# Side-chain changes in a minibinder against an HxlR-type protein

The starting design was a 66-residue minibinder that laid its first helix across the target, an HTH hxlR-type domain-containing protein from Actinomycetes. A loop and a second helix added mostly polar contacts. All structures and outcomes described here were predicted by a model, and none was measured in an experiment.

Target sequence: MSQASARVNGMSVFDPECTSRSVLEHATGRWGSLALAALTDGPLRFAEVRRAVNGISDRMLSQTLQRLHSDGLISRTELSTIPPRVEYELTGIGRPIADRIVDLIDAIYEQLPAIVTHQRSRDQAESGNPVEAGQL

Starting binder sequence: HLTPEERTKALQQELEDLEWEYDNAASIAQDIKEKPGLYTQAEKERNRQDIISAAAEIAEVKRKLA

In silico complex, binder last:
Amino acid sequence: MSQASARVNGMSVFDPECTSRSVLEHATGRWGSLALAALTDGPLRFAEVRRAVNGISDRMLSQTLQRLHSDGLISRTELSTIPPRVEYELTGIGRPIADRIVDLIDAIYEQLPAIVTHQRSRDQAESGNPVEAGQL
Amino acid sequence: HLTPEERTKALQQELEDLEWEYDNAASIAQDIKEKPGLYTQAEKERNRQDIISAAAEIAEVKRKLA
């Protein structure tokens, strides 16, 4: 088991009680990464973020955006009170982090043909191995 | 352990956060009224449930503040 070097500022993502760890979890979590990626093209209204993330409940999206806002990664602007209308935007702190999330997504896309080939090869090998599939 | 003043401040912050959630869900409900074709019945029902849940939590926090 190896441990990556800690940053000079005394914080480590490998420390479960560190602020850097909680920010990492918010930014790379199931919904937080998608919300950040959606905002890279500019400010979005709540309904627009919801449509971009697709499959998230309004309450879960609100909680996700609250965590990102609390971390200082996004800003929230109330455009209208009646009817309620809000807009979200990456901050100067959040934009570099969101850009790295997009880079991760791009890396996944680049490897996706190989990933799919590996999965199909593994599926074929498992179905073509009658001893392990209970032919005995 | 929180003092009474610290507990009140924590509850007031929780109330502000919950009202933020409620406002976002209400903005979706307004978008559903204006553009119903953009939403499935499942999405409309999830929005309704999210509003109900947020409203219930707001009422709970308000009782604790009273």

On the binder's first helix, W20 lay against target L65, Q66, H69, R76 and Y88, while N24 hydrogen-bonded to target S62, R76 and Y88. One turn further on, I28 met target F46, A47 and D58. Several acidic binder residues paired with target arginines.

Each variant was compared with the parent sequence, meaning the best design up to that point. Target residues are always marked as such, and all others belong to the binder.

## 1. E43->D/A54->E

Both mutations fell on the second helix, where E43 formed a salt bridge with target R50 and A54 had no lasting contact. Predicted binding was about unchanged, and the parent sequence was kept. The model could not place this variant reliably, so its contacts offered no explanation.

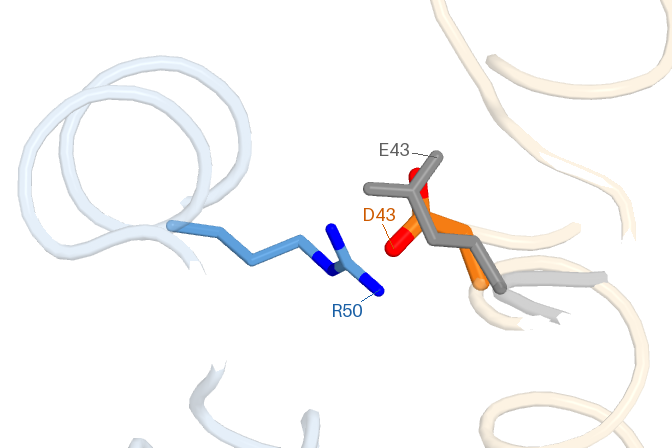
E43->D near target R50, with the variant overlaid on the parent's pose, the old side chain in gray, the new one in orange and the target residue in blue. In every panel, a dashed line is a polar contact in that particular model; only those that persist from model to model count as bonds in the text.

## 2. T8->I/W20->F

On the first helix, T8 made no steady contact, whereas W20 spanned target L65, Q66, H69, R76 and Y88. The predicted effect was neutral, and neither mutation was retained. I8 remained free of the target, and F20 reached only target Q66, R76 and Y88. A smaller aromatic ring apparently sufficed in this background.

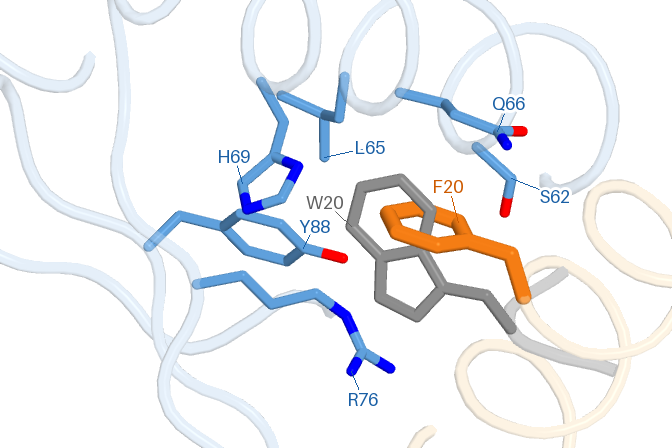
W20->F with target S62, L65, Q66, H69, R76 and Y88.

## 3. E21->Y/D23->T

In the middle of the first helix, E21 paired with target R59 and touched target S62, while D23 only grazed target R76. The modelled interface improved greatly, and this variant became the parent sequence.

Y21 lay against target D58, R59 and S62, with a backbone hydrogen bond to the serine, and T23 settled against target R76. The ring's broader coverage may have outweighed the lost salt bridge, although T23 could also have contributed.

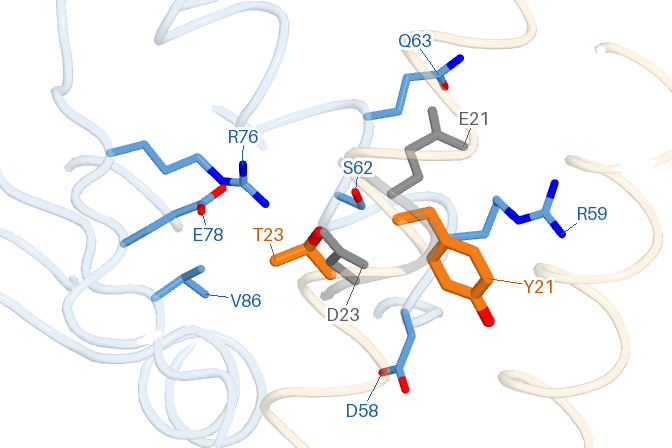
E21->Y/D23->T among target residues including D58, R59, S62 and R76.

## 4. W20->E/I28->E

Glutamate replaced both W20, on the patch around target L65 and Y88, and I28, which rested on target F46 and A47. By the model, the variant was less likely to bind, and it was set aside.

E20 and E28 formed salt bridges with target R76 and R50, respectively. However, packing against target F46, L65, H69 and Y88 was lost at these positions, and E28 approached the like charge of target D58. The new ion pairs probably could not repay the loss of hydrophobic burial.

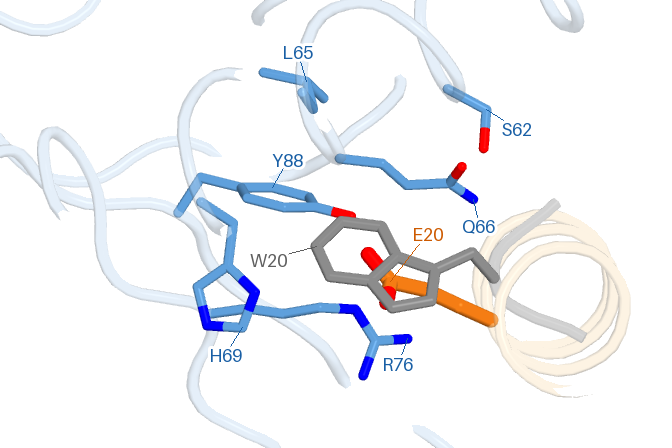
W20->E beside target L65, Q66, H69, R76 and Y88.

## 5. N24->R/Q30->M

N24 touched target F46 and hydrogen-bonded to target S62 and Y88, while Q30 leaned on target P83. Predicted binding was sharply reduced, so the parent sequence stood. No dependable bound arrangement emerged. Arginine may have been too long for the asparagine's site and unwelcome near target R76, but an effect of M30 could not be excluded.

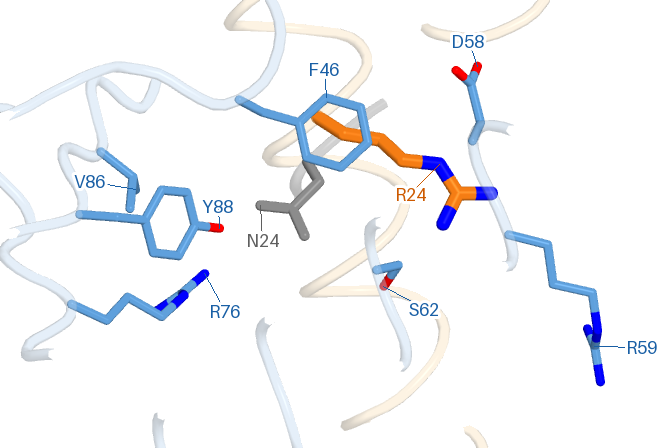
N24->R with surrounding target residues, including F46, S62, R76 and Y88.

## 6. D17->F

D17, a turn before W20, made a hydrogen bond to target Q66. Replacing it was predicted to boost binding greatly, and F17 was carried forward.

The ring packed along target R59, S62, Q63 and Q66. Although polar, these residues have methylene groups and, in arginine and glutamine, flat end groups on which a ring can rest. Covering that surface was probably worth more than the hydrogen bond.

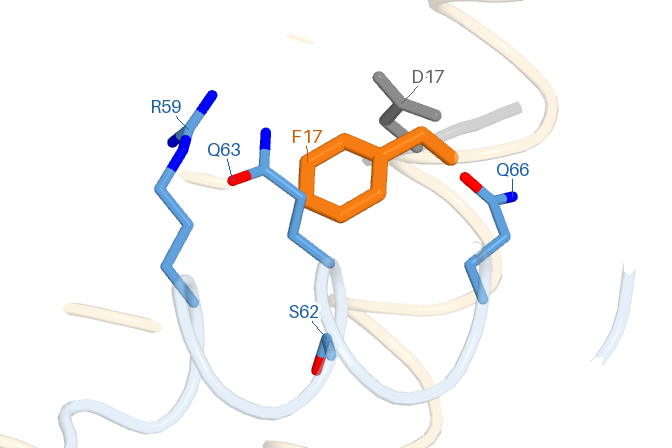
D17->F against target R59, S62, Q63 and Q66.

## 7. E16->W/L38->F

E16 on the first helix brushed target Q66, and L38 in the loop rested on target R51. The modelled interface neither improved nor deteriorated appreciably, and the parent sequence was retained. W16 packed against target Q66, F38 stayed on target R51, and W20 added contacts with target S62 and R76. Extra bulk at these apparently peripheral sites seemed to offer little.

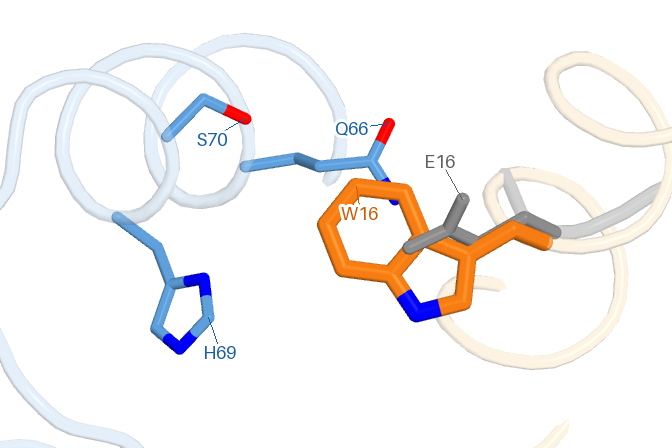
E16->W near target Q66, H69 and S70.

## 8. W20->Y/Y21->L

W20 covered target L65, Q66, H69, R76 and Y88, while Y21 covered target D58, R59 and S62. The predicted effect was strongly negative, and the variant was dropped.

Y20 kept only target R76, and L21 only target R59. Shrinking both neighboring footprints probably caused the decline. Since phenylalanine had been tolerated at position 20 earlier, the loss of tryptophan could not simply take the blame.

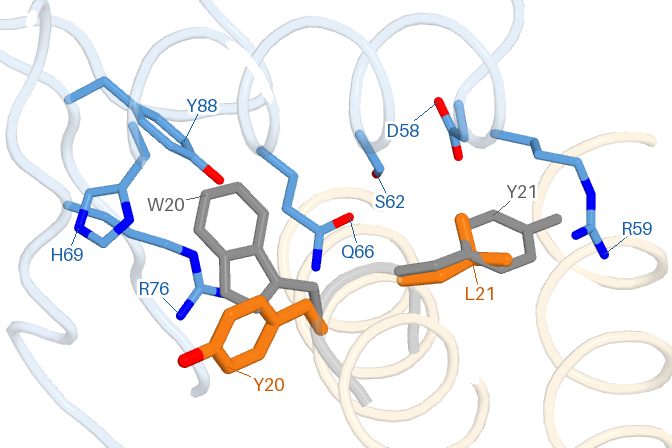
W20->Y/Y21->L with target D58, R59, S62, Q66, H69, R76 and Y88.

## 9. Y21->F/E34->R

Y21 sat on target D58, R59 and S62, and E34, at the end of the first helix, formed a salt bridge with target R85. By the model, the variant was about as likely to bind as the parent sequence, which stayed in place.

F21 kept the same partners, suggesting that the ring mattered more than the hydroxyl. R34 lost the salt bridge and lay near the positive charge of target R45, without an evident net cost.

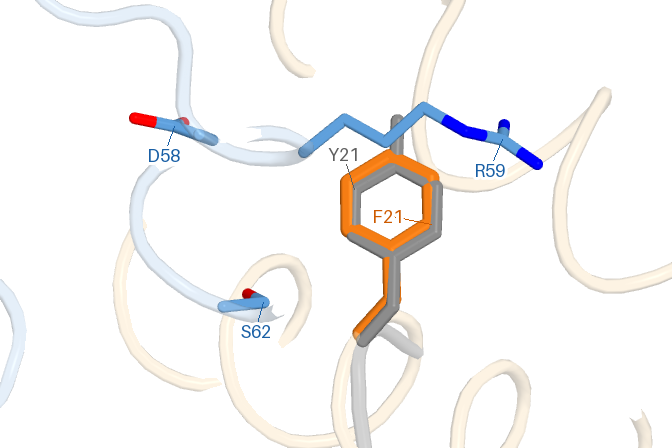
Y21->F beside target D58, R59 and S62.

## 10. F17->W

F17 lay along target R59, S62, Q63 and Q66. Enlarging its ring was predicted to diminish binding, so phenylalanine stayed. W17 kept the other partners but lost target Q66, while W20 gained contacts with target S62 and R76. The larger indole presumably fitted this stretch of target helix less well.

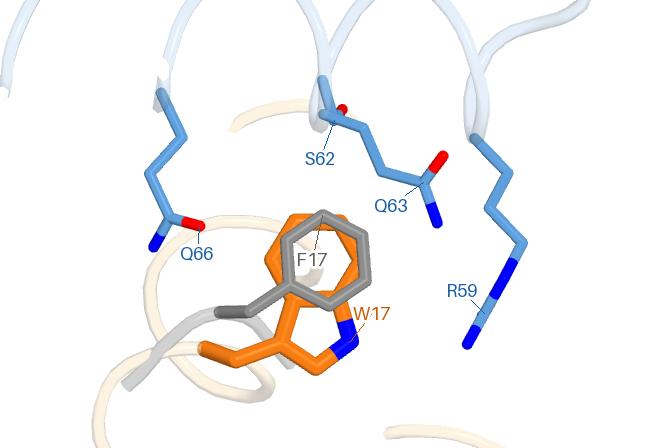
F17->W alongside target R59, S62, Q63 and Q66.

## 11. F17->V/E34->R

This variant removed both the ring on target R59, S62, Q63 and Q66 and the acid paired with target R85. The modelled interface deteriorated severely, and neither mutation was kept.

V17 reached only target Q63 and Q66, and R34 skimmed target P83. Y21 also lost target S62, and Y39 its hydrogen bond to target R51. Because E34->R had been tolerated in variant 9, the likelier cause was valine, which is short, branched and poorly suited to helices.

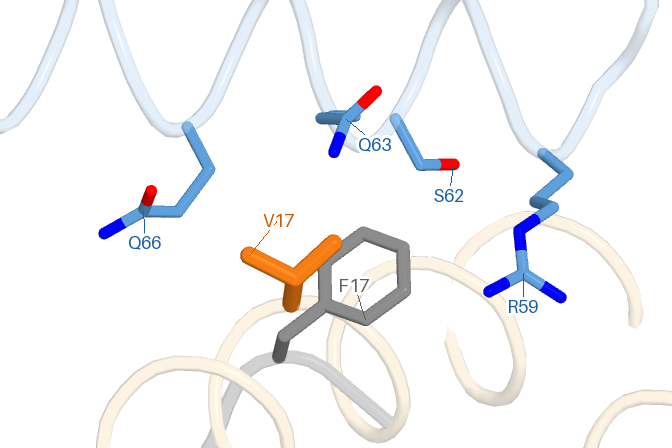
F17->V with target R59, S62, Q63 and Q66.

## 12. A25->L/I28->L

On the first helix, A25 had no steady partner, while I28 touched target F46, A47 and R50. Predicted binding was improved, and both leucines entered the parent sequence.

L25 reached target D58, L28 kept the isoleucine's partners, and W20 gained hydrogen bonds with target S62 and R76. Added packing and leucine's preference for helices may both have helped, though neither mutation was tried alone.

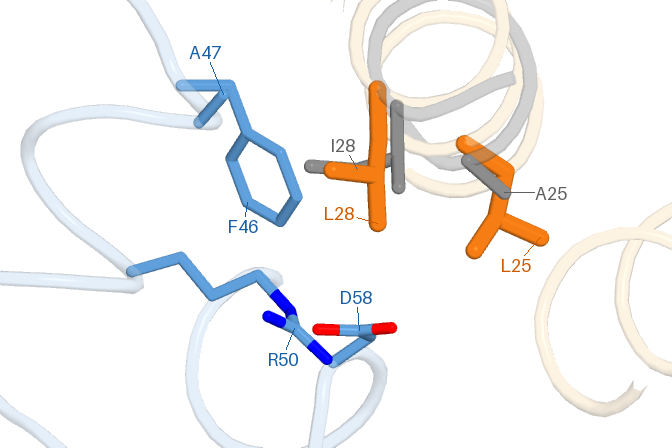
A25->L/I28->L near target F46, A47, R50 and D58.

## 13. F17->L

In the new parent sequence, F17 still spanned target R59, S62, Q63 and Q66. Leucine had a negative predicted effect and was not adopted.

L17 touched only target Q66. Hydrogen bonds from W20 and N24 to target R76, and from S27 to target V86, also disappeared. Hydrophobicity alone therefore seemed insufficient, and the flat phenyl ring may have helped seat the rest of the helix.

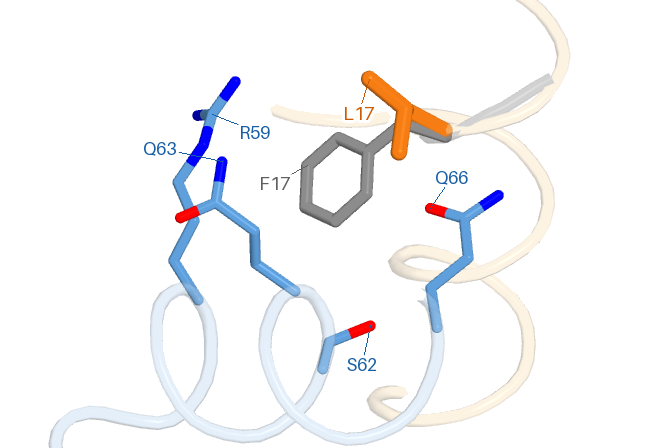
F17->L facing target R59, S62, Q63 and Q66.

## 14. Q30->F/K35->Q

Q30 rested on target P83, and K35 in the loop sat near the like charge of target R51. Predicted binding was essentially unchanged, leaving the parent sequence in place.

F30 touched target P83 and R85, and Q35 had no lasting contact. D31 switched its salt bridge from target R51 to target R45, while E34 lost its bridges to target R45 and R85. These gains and losses may have cancelled.

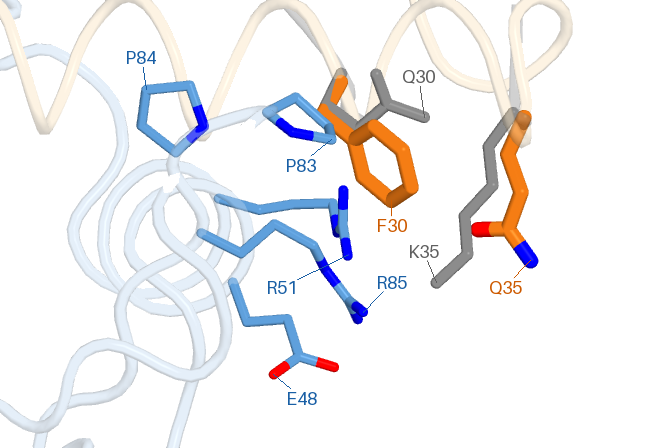
Q30->F/K35->Q with target E48, R51, P83, P84 and R85.

## 15. L18->A/A26->E

On the first helix, L18 made glancing contact with target R59, and A26 lay against target P84. The predicted effect was neutral, and the mutations were not carried forward. A18 no longer reached the target, while E26 stayed on target P84. Both positions appeared to lie on a tolerant rim of the interface.

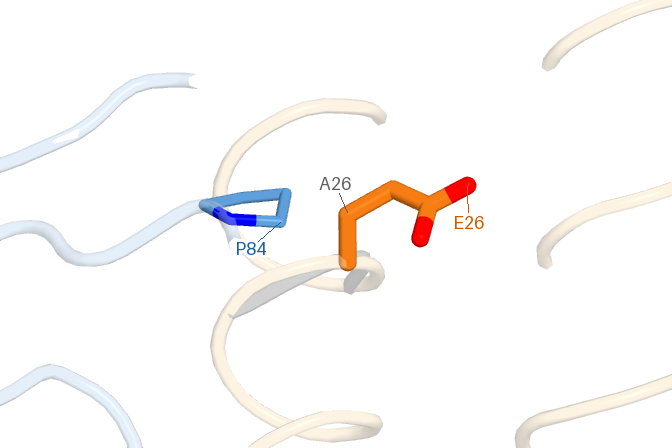
A26->E next to target P84.

## 16. N24->Y

N24 sat against target F46 and hydrogen-bonded to target S62, R76 and Y88. With tyrosine there, the design was far less likely to bind, by the model, and asparagine was retained.

Y24 packed against target F46, S62, L65 and Y88 but hydrogen-bonded only to the last. W20 and T23 lost contacts with target R76, and W20 also left target Y88. The ring probably disrupted a compact polar network and crowded its neighbors, consistent with the result for the arginine-bearing variant 5.

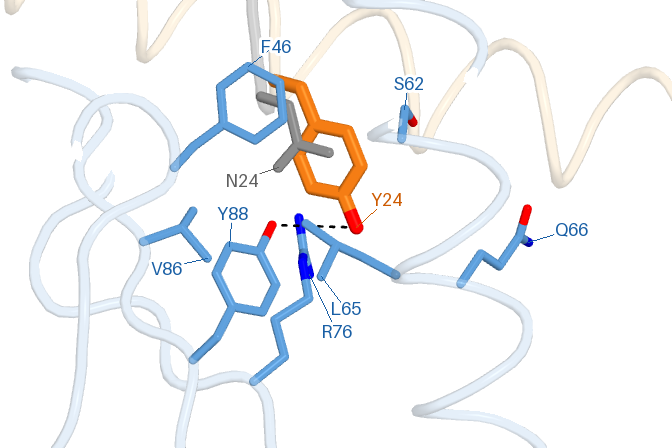
N24->Y amid target residues including F46, S62, L65, R76 and Y88.

## 17. L25->N/S27->F

L25 rested on target D58, and S27 hydrogen-bonded to the backbone of target V86. Together, the mutations were predicted to diminish binding greatly, and both were discarded.

N25 scarcely reached target D58. F27 traded the hydrogen bond for packing against target E78, P84, R85 and V86. T23 gained a hydrogen bond to target R76, but W20 lost its own with target S62 and R76. The ring may have shifted the helix, the leucine's packing may have been missed, or both.

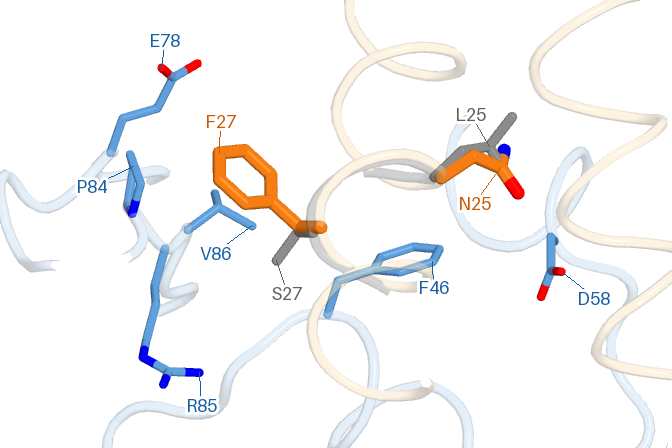
L25->N/S27->F with target F46, D58, E78, P84, R85 and V86.

## 18. E34->D/E57->D

E34 formed salt bridges with target R45 and R85, and E57 on the second helix paired with target R59. Shortening both left predicted binding about the same, and the parent sequence remained. D34 kept only target R85, D57 lost contact, and D31 moved from target R51 to target R45. These outer ion pairs seemed individually dispensable.

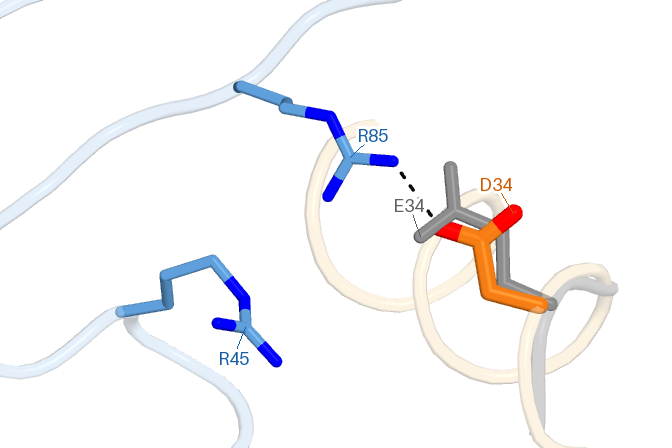
E34->D near target R45 and R85.

## The best design and what the target wants

Variant 12 was the best overall, carrying D17->F/E21->Y/D23->T/A25->L/I28->L. Its predicted binding was far better than that of the starting design, and its interface was modelled with confidence.

Final binder sequence: HLTPEERTKALQQELEFLEWYYTNLASLAQDIKEKPGLYTQAEKERNRQDIISAAAEIAEVKRKLA

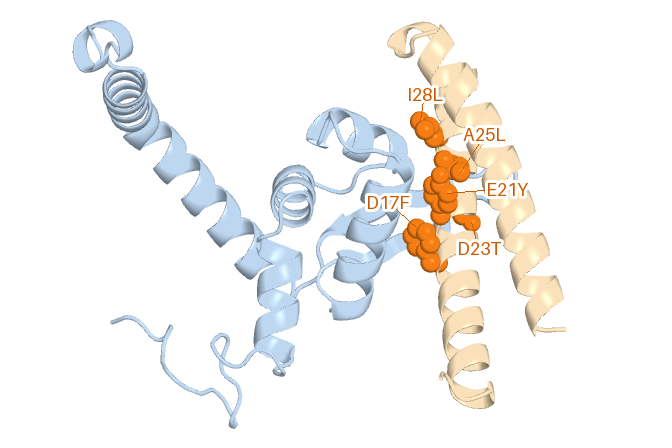
The whole final complex, with the target in pale blue, the binder in pale orange and the side chains that differ from the start as orange spheres.

The predictions favored an aromatic cluster on the binder's first helix, laid over the target helix from D58 to H69. At position 17, phenylalanine was preferred to aspartate, leucine, tryptophan and probably valine. Position 21 suited tyrosine or phenylalanine, and tryptophan gave the widest coverage at position 20.

Beside this cluster, the model favored small polar side chains: N24 bonding to target S62, R76 and Y88, and probably S27 bonding to the backbone of target V86. T23 against target R76, L25 against target D58 and L28 against target F46, A47 and R50 completed the preferred face, although their separate contributions were unresolved.

The predictions argued against bulk at position 24. Less certainly, because the mutations came in pairs, they also argued against bulk at 27, acids at 20 and 28, and shrinking 20 and 21 together. Rearranging the outer salt bridges made little predicted difference. Despite its many arginines, this surface appeared to call mainly for well-fitted rings beside an intact hydrogen-bond network.